# Substitutions in a minibinder against a CENP-V/GFA domain-containing protein

The target is a CENP-V/GFA domain-containing protein from Sphingomonadales.

Target sequence: MQAARTGGCACGHVRFRVKGEPIFVNNCHCRRCQQQTGSTGVVNAFYESDRVEVLQGRLTEHMLVSGSGGPHLICRCRECGTALWSIYPRLGRLGLGLRVGTFDEPDTFTPDAVIYTESAMPWVTFPEGIPRFEQTYDFRTLLPAERVQRMLALMAQREAGAS

Starting binder sequence: MRFRAGEVELRVTITESETERRARFEAFLIDERGEPVPMEPEGAEYVQPKAPGERLPDELIEREARGYVEDVAEYVRVQQRAAAR

Predicted starting complex, target first:
Amino acid sequence: MQAARTGGCACGHVRFRVKGEPIFVNNCHCRRCQQQTGSTGVVNAFYESDRVEVLQGRLTEHMLVSGSGGPHLICRCRECGTALWSIYPRLGRLGLGLRVGTFDEPDTFTPDAVIYTESAMPWVTFPEGIPRFEQTYDFRTLLPAERVQRMLALMAQREAGAS
Amino acid sequence: MRFRAGEVELRVTITESETERRARFEAFLIDERGEPVPMEPEGAEYVQPKAPGERLPDELIEREARGYVEDVAEYVRVQQRAAAR
């Protein structure tokens, strides 16, 4: 039985639970992430949506310009506006990028990579031992085989749902 | 405006002021009798900032609405297949 983690918004209205470990965890320093968080960037834990259960509360979805292929959404607590996760165009709502800071125990996550370091704020230092990339990485080369397979399965599900 | 993908219907209401154009997306599941039923997700908000007097074309809102309804419909189909197993 895989460990469960819980989290929620700042006001307590939304509570969620996840099952198992994320497919990947990225610490992103791109300009969009900096604007969206008002901080150095974001740490997202990416999960299949069927591993994420909303235990209570209501979310709202705010659409960002996607430019292609599906919606780009930030999903927030309806009452206080805390961003809980993003939905990205590539996989749509089959996958959720959960804000690590909304978990009850955020310290149990370690990024698999630091990405978009080219736009990182100049006073930020990155942890030793975590791969860093000017932009991004190929998940097939970075992640262990079992997590690559989870990602490929999501891609297959999206193709099947498209028909 | 209305958009349809599979069993999902999206209704789009546009409101406009001097400084923004806002599209409210409302999603419904269409049952066997053709009646709209509330669903999750309920919808989304899409905001286009603009200068006073500026005219913005509908094409971007329409494109985003089509992407949204297709994504929701794909998710519904995936969930239905999982439940059938």

All structures and effects on binding described here come from computational prediction, and none from laboratory measurement.

(1) With A44N+Y46L, affinity for the target is predicted to decrease relative to the starting design, which is the first reference. Both positions lie on the binder strand that pairs with a target strand: Ala44 rests against target Glu61, and Tyr46 against target Met63 and Val65. The variant cannot be placed on the target with confidence, so there are no new contacts to show which substitution is responsible. Neither is kept.

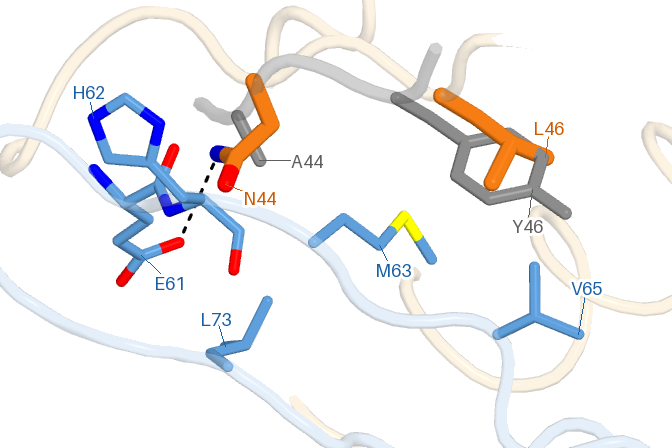
A44N+Y46L beside target Glu61, His62, Met63, Val65 and Leu73, with old side chains in gray, new ones in orange and target residues in blue. Here and below, any dashes link polar atoms that lie close in one sampled model; the description keeps to bonds found in a majority of the models.

(2) After Y46F alone, the binder is expected to bind about as before. Phenylalanine covers target Met63 and Val65 as tyrosine does, which suggests that the hydroxyl adds little on this nonpolar patch. Nearby, binder Leu60 gains contact with target Val65, while binder Glu64 loses a hydrogen bond to target Ser66. The starting design remains the reference.

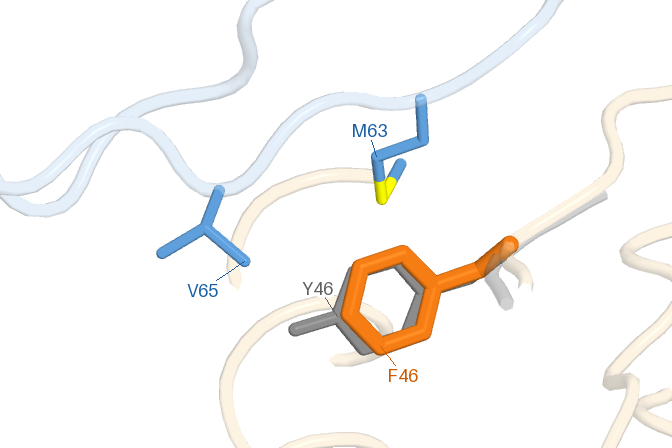
Y46F with target Met63 and Val65.

(3) In this binder, G43A+E64F greatly boosts predicted binding. On the pairing strand, Gly43 only grazes target Glu61, whereas Ala43 makes a main-chain hydrogen bond with it and also bonds to target Thr60. On the binder helix, Glu64 touches target Met63 and hydrogen bonds to Ser66; Phe64 gives up that polar pairing and lies against target Met63, Val65, Gly70 and Pro71. Longer strand pairing and better nonpolar burial may both help, despite a lost salt bridge between binder Glu42 and target Arg58, but their shares cannot be separated. This variant becomes the reference.

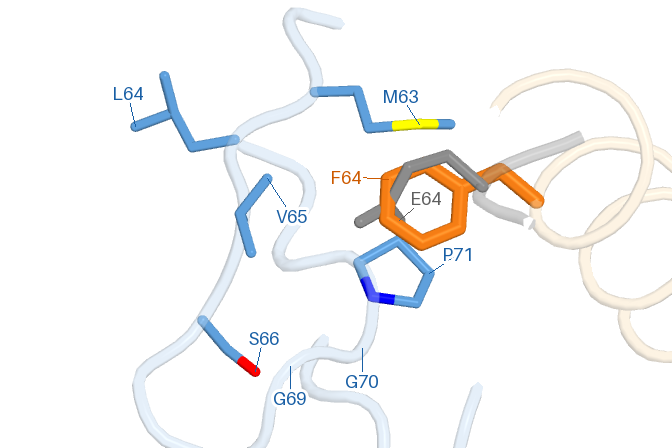
E64F with target Met63, Val65, Ser66, Gly70 and Pro71.

(4) Given E42L+V72P, modelled binding to the target drops sharply. In the reference, binder loop residue Glu42 makes a main-chain hydrogen bond to target Leu59 and a salt bridge to target Arg78, while Val72 on the helix touches target Arg93. No reliable complex emerges for the variant. Leucine cannot form the salt bridge, and proline tends to break helices, so either could be at fault. The pair is dropped.

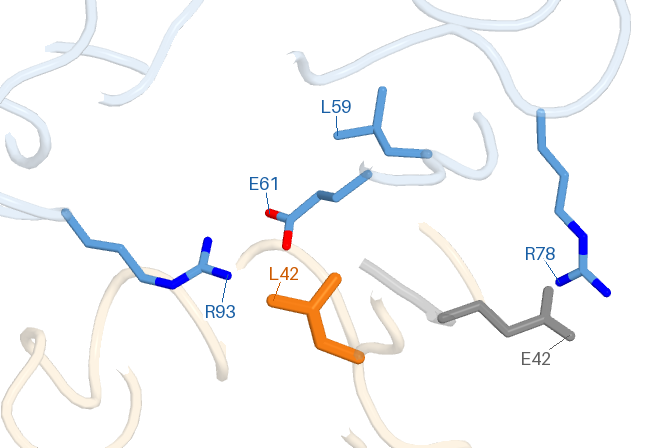
E42L with target Leu59, Glu61, Arg78 and Arg93.

(5) The E74I variant's computed affinity for the target increases. Glu74, on the binder helix, forms a salt bridge with target Arg158 and touches Leu94 and Gly161. Ile74 instead fits against target Arg158, Gly161 and Ala162, and binder Asp71 gains contact with target Gly92, along with a salt bridge to Arg93 and a hydrogen bond to its backbone. Compact nonpolar packing seems to suit this spot better than a charge, and removing a neighbouring acid may also let Asp71 settle. The variant becomes the reference.

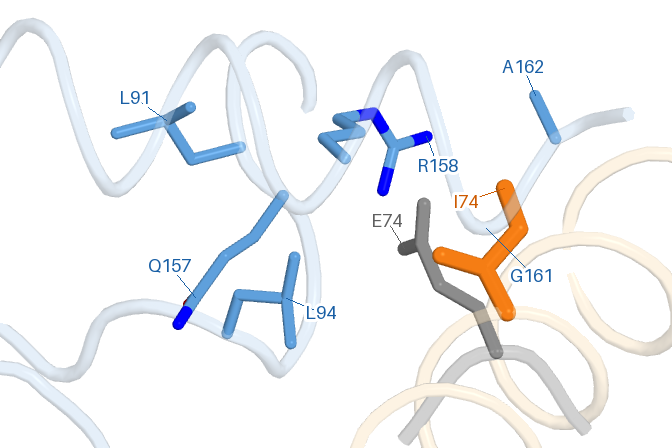
E74I with target Leu94, Arg158, Gly161 and Ala162.

(6) The predicted outcome for F25V+E45Q, compared with the reference, is a large loss. Phe25 reaches target Met63 from another binder strand, whereas the shorter Val25 makes no lasting contact. Gln45 keeps the main-chain hydrogen bonds that Glu45 makes to target Glu61 and Met63. Uncovering the methionine is the more visible explanation, although the change of charge at position 45 cannot be excluded. Neither substitution is retained.

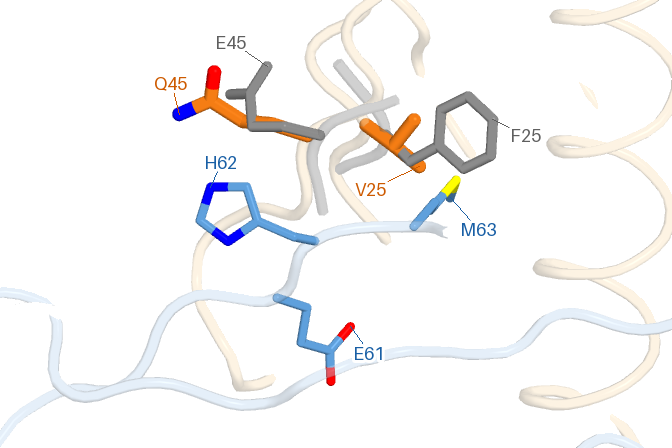
F25V+E45Q with target Glu61, His62 and Met63.

(7) With Y46F+F64L, affinity for the target is expected to increase. Binder Phe46 stays on target Met63 and Val65, and binder Leu64 keeps the contacts of Phe64 with target Met63, Val65 and Pro71, though not Gly70. Binder Leu60 again comes to touch Val65. Since Y46F is neutral in the starting design, a better fit of leucine is plausible, but it is not tested alone and the contacts do not clearly explain the gain. Both substitutions pass into the reference.

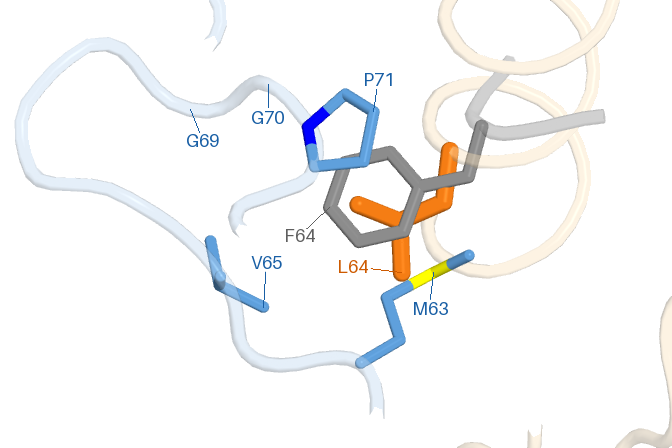
F64L with target Met63, Val65, Gly70 and Pro71.

(8) After A44V+D71E, the binder is predicted to bind far more loosely. Val44 adds target Met63 to the Glu61 contact of alanine, but binder Ala43 loses its main-chain bond to Glu61, and the preceding loop lets go of target Leu59 and Arg78. Glu71 keeps the salt bridge to target Arg158 but lacks the bonds that Asp71 makes to Arg93. A branched residue may crowd the paired strands, and a longer acid may miss the geometry of aspartate. The reference stands.

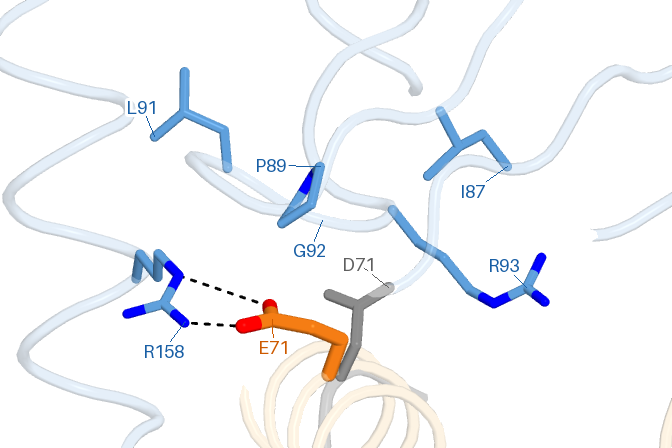
D71E with target Gly92, Arg93 and Arg158.

(9) In this binder, P41W+A44Y strongly reduces computed binding. Pro41, in the binder loop, lies against target Leu59 and Glu61; tryptophan exchanges Leu59 for Arg93. Tyr44 reaches beyond target Glu61 to Met63 and Leu73. Binder Ala43 and Glu45, however, both lose their main-chain bonds to Glu61, which suggests that the added bulk pries the strands apart. The variant is set aside.

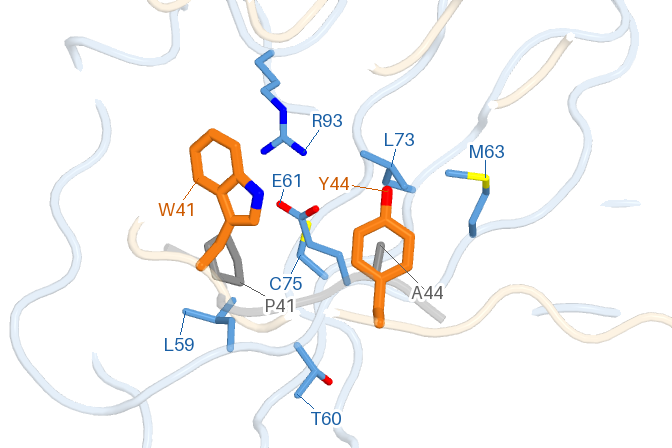
P41W+A44Y with target Leu59, Glu61, Met63, Leu73 and Arg93.

(10) Given A44G+D71L, predicted binding falls steeply. Without the alanine methyl group, Gly44 hardly meets target Glu61, and binder Ala43 again loses its bond to that residue. Leu71 touches target Pro89 and Gly92 but cannot replace the salt bridges of Asp71 to Arg93 and Arg158. A more flexible strand and the loss of charge complementarity are both reasonable causes. Neither substitution is carried forward.

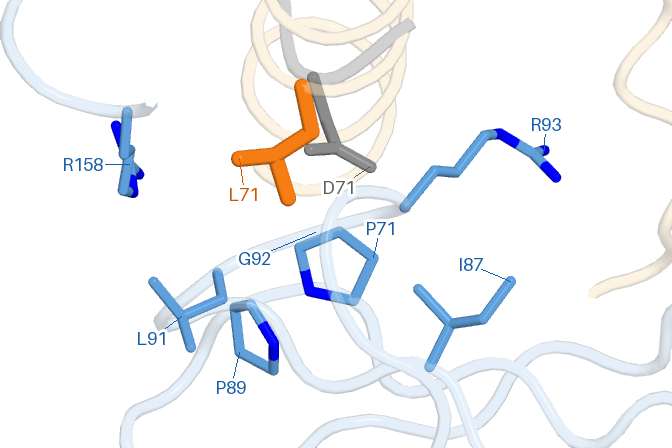
D71L with target Pro89, Gly92, Arg93 and Arg158.

(11) The R77K variant's modelled affinity is essentially maintained. Arg77, on the binder helix, lies against target Gly161 and hydrogen bonds to its backbone. Lysine keeps the packing and bonds to the backbone of target Ser163 instead, so either long basic side chain appears to serve. The salt bridge from binder Asp71 to target Arg93 disappears without evident net cost. The reference keeps Arg77.

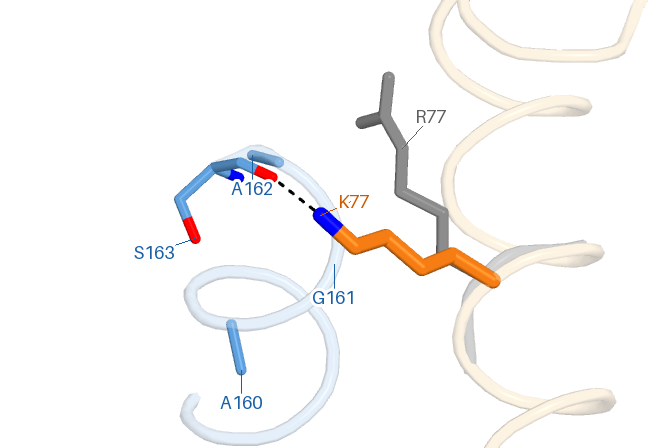
R77K with target Ala160, Gly161, Ala162 and Ser163.

(12) The computed outcome for F46M+I74E, against the reference, is a loss. Met46 holds target Met63 but not Val65, both of which the ring covers. Glu74 regains its salt bridge to target Arg158 but leaves Gly161 and Ala162, and binder Asp71 loses its bonds to target Arg93. This largely reverses the changes of variant 5, so I74E probably contributes, while the cost of methionine is uncertain. The reference is unchanged.

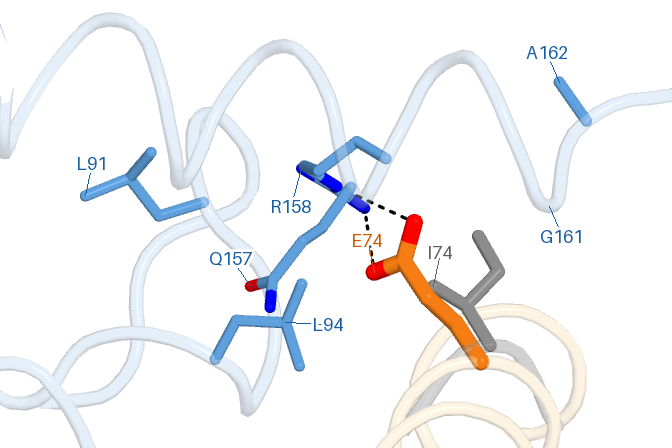
I74E with target Leu94, Arg158, Gly161 and Ala162.

(13) With A44N alone, affinity is predicted to decrease greatly. Asn44 keeps the contact of alanine with target Glu61, hydrogen bonds to its backbone and touches His62. Meanwhile, binder Ala43 and Glu45 lose their own main-chain bonds to Glu61. The side-chain amide appears to compete with strand pairing, and here the loss can be assigned to position 44 itself. Ala44 stays.

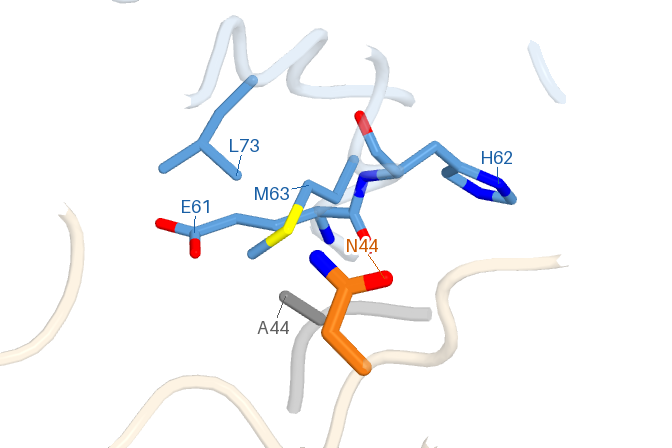
A44N with target Glu61, His62, Met63 and Leu73.

(14) After F25M+L60V, the binder is expected to bind much as before. Met25 preserves the contact of phenylalanine with target Met63, which valine loses in variant 6, so nonpolar reach may matter more there than a ring. On the helix, Val60 only brushes target Val65, where Leu60 makes full contact. New contacts from binder Leu64 to target Gly70 and from binder Tyr68 to target Arg93 may compensate. The reference is retained.

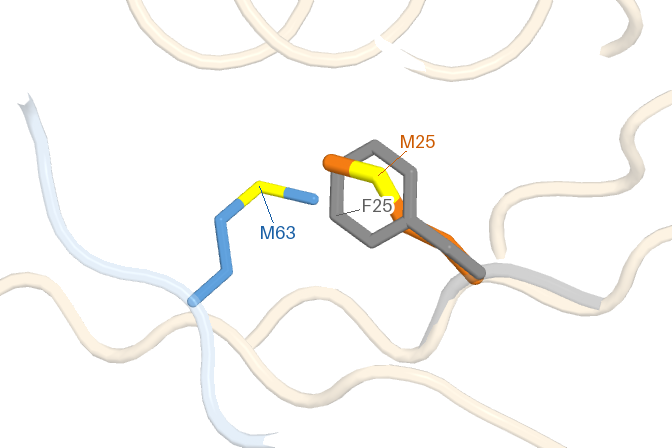
F25M with target Met63.

(15) In this binder, Y68G+V72F reduces predicted binding. Tyr68, on the helix, hydrogen bonds to target Glu61 and Arg93 while lying against Met63 and Leu73. Glycine supplies none of this and may also loosen the helix. Phe72 touches target Arg93 as valine does, so the missing tyrosine is the likelier cause, although it is not isolated. Both substitutions are discarded.

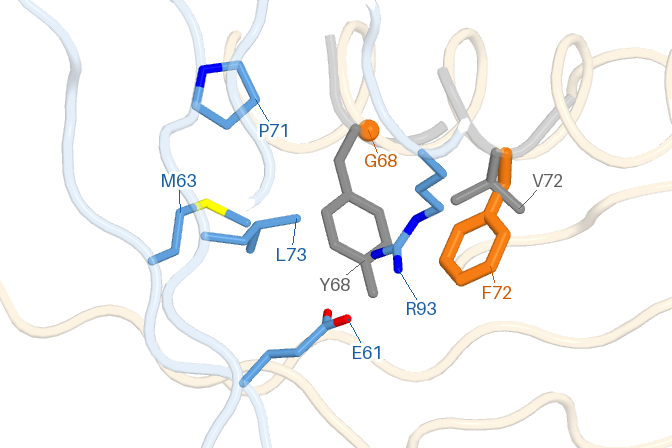
Y68G+V72F with target Glu61, Met63, Leu73 and Arg93.

(16) Given P41F+I74W, computed binding drops. Phe41 leaves the proline's partners, target Leu59 and Glu61, for Arg93. Trp74 keeps target Arg158 and Gly161, loses Ala162, and spreads onto Leu91, Leu94 and Gln157, hydrogen bonding to the Gln157 backbone. Yet binder Ala43 and Tyr68 lose their hydrogen bonds to target Glu61, so one or both large rings may shift the binder off its seat. The reference is kept.

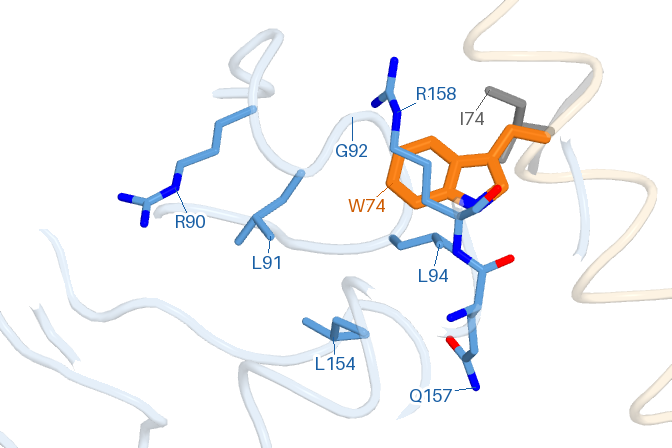
I74W with target Leu91, Leu94, Gln157 and Arg158.

The best design overall is variant 7, which differs from the start by G43A+Y46F+E64L+E74I. It is predicted to bind far better than the starting design, and its interface is modelled with confidence.

Final binder sequence: MRFRAGEVELRVTITESETERRARFEAFLIDERGEPVPMEPEAAEFVQPKAPGERLPDELIERLARGYVEDVAIYVRVQQRAAAR

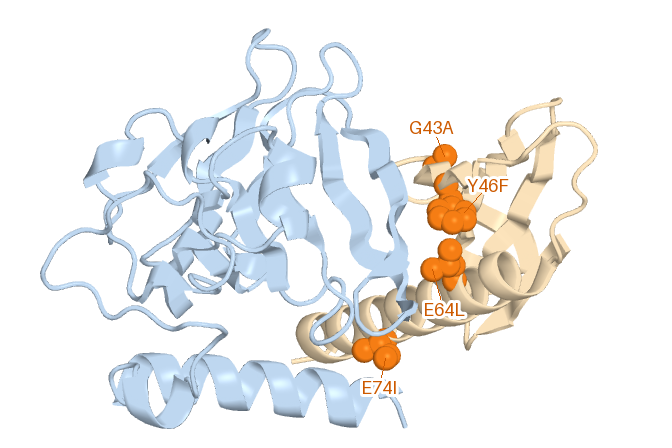
The whole final complex, with the target in pale blue, the binder in pale orange and the side chains that differ from the start as orange spheres.

Against this target, the predictions favor a binder strand whose main chain, at positions 43 and 45, pairs with target Glu61 and Met63. The best arrangement has alanine at 43 and 44, preceded by Pro41 and Glu42. The target patch of Met63, Val65 and Pro71 is best met by nonpolar binder residues: phenylalanine or methionine at 25, an aromatic ring at 46 and leucine at 64, with Tyr68 adding both packing and hydrogen bonds. Further along the binder helix, the predictions favor aspartate at 71, facing target Arg93 and Arg158, isoleucine at 74, and arginine or lysine at 77.

The clearest choices to avoid are asparagine at binder position 44 and glutamate at 74. On the weaker evidence of paired substitutions, the predictions also disfavor glycine or bulky residues at 44, large rings at 41, valine at 25, glutamate or leucine at 71, glycine at 68 and proline at 72. Added side-chain contact does not improve predicted binding in any variant that gives up main-chain pairing with target Glu61.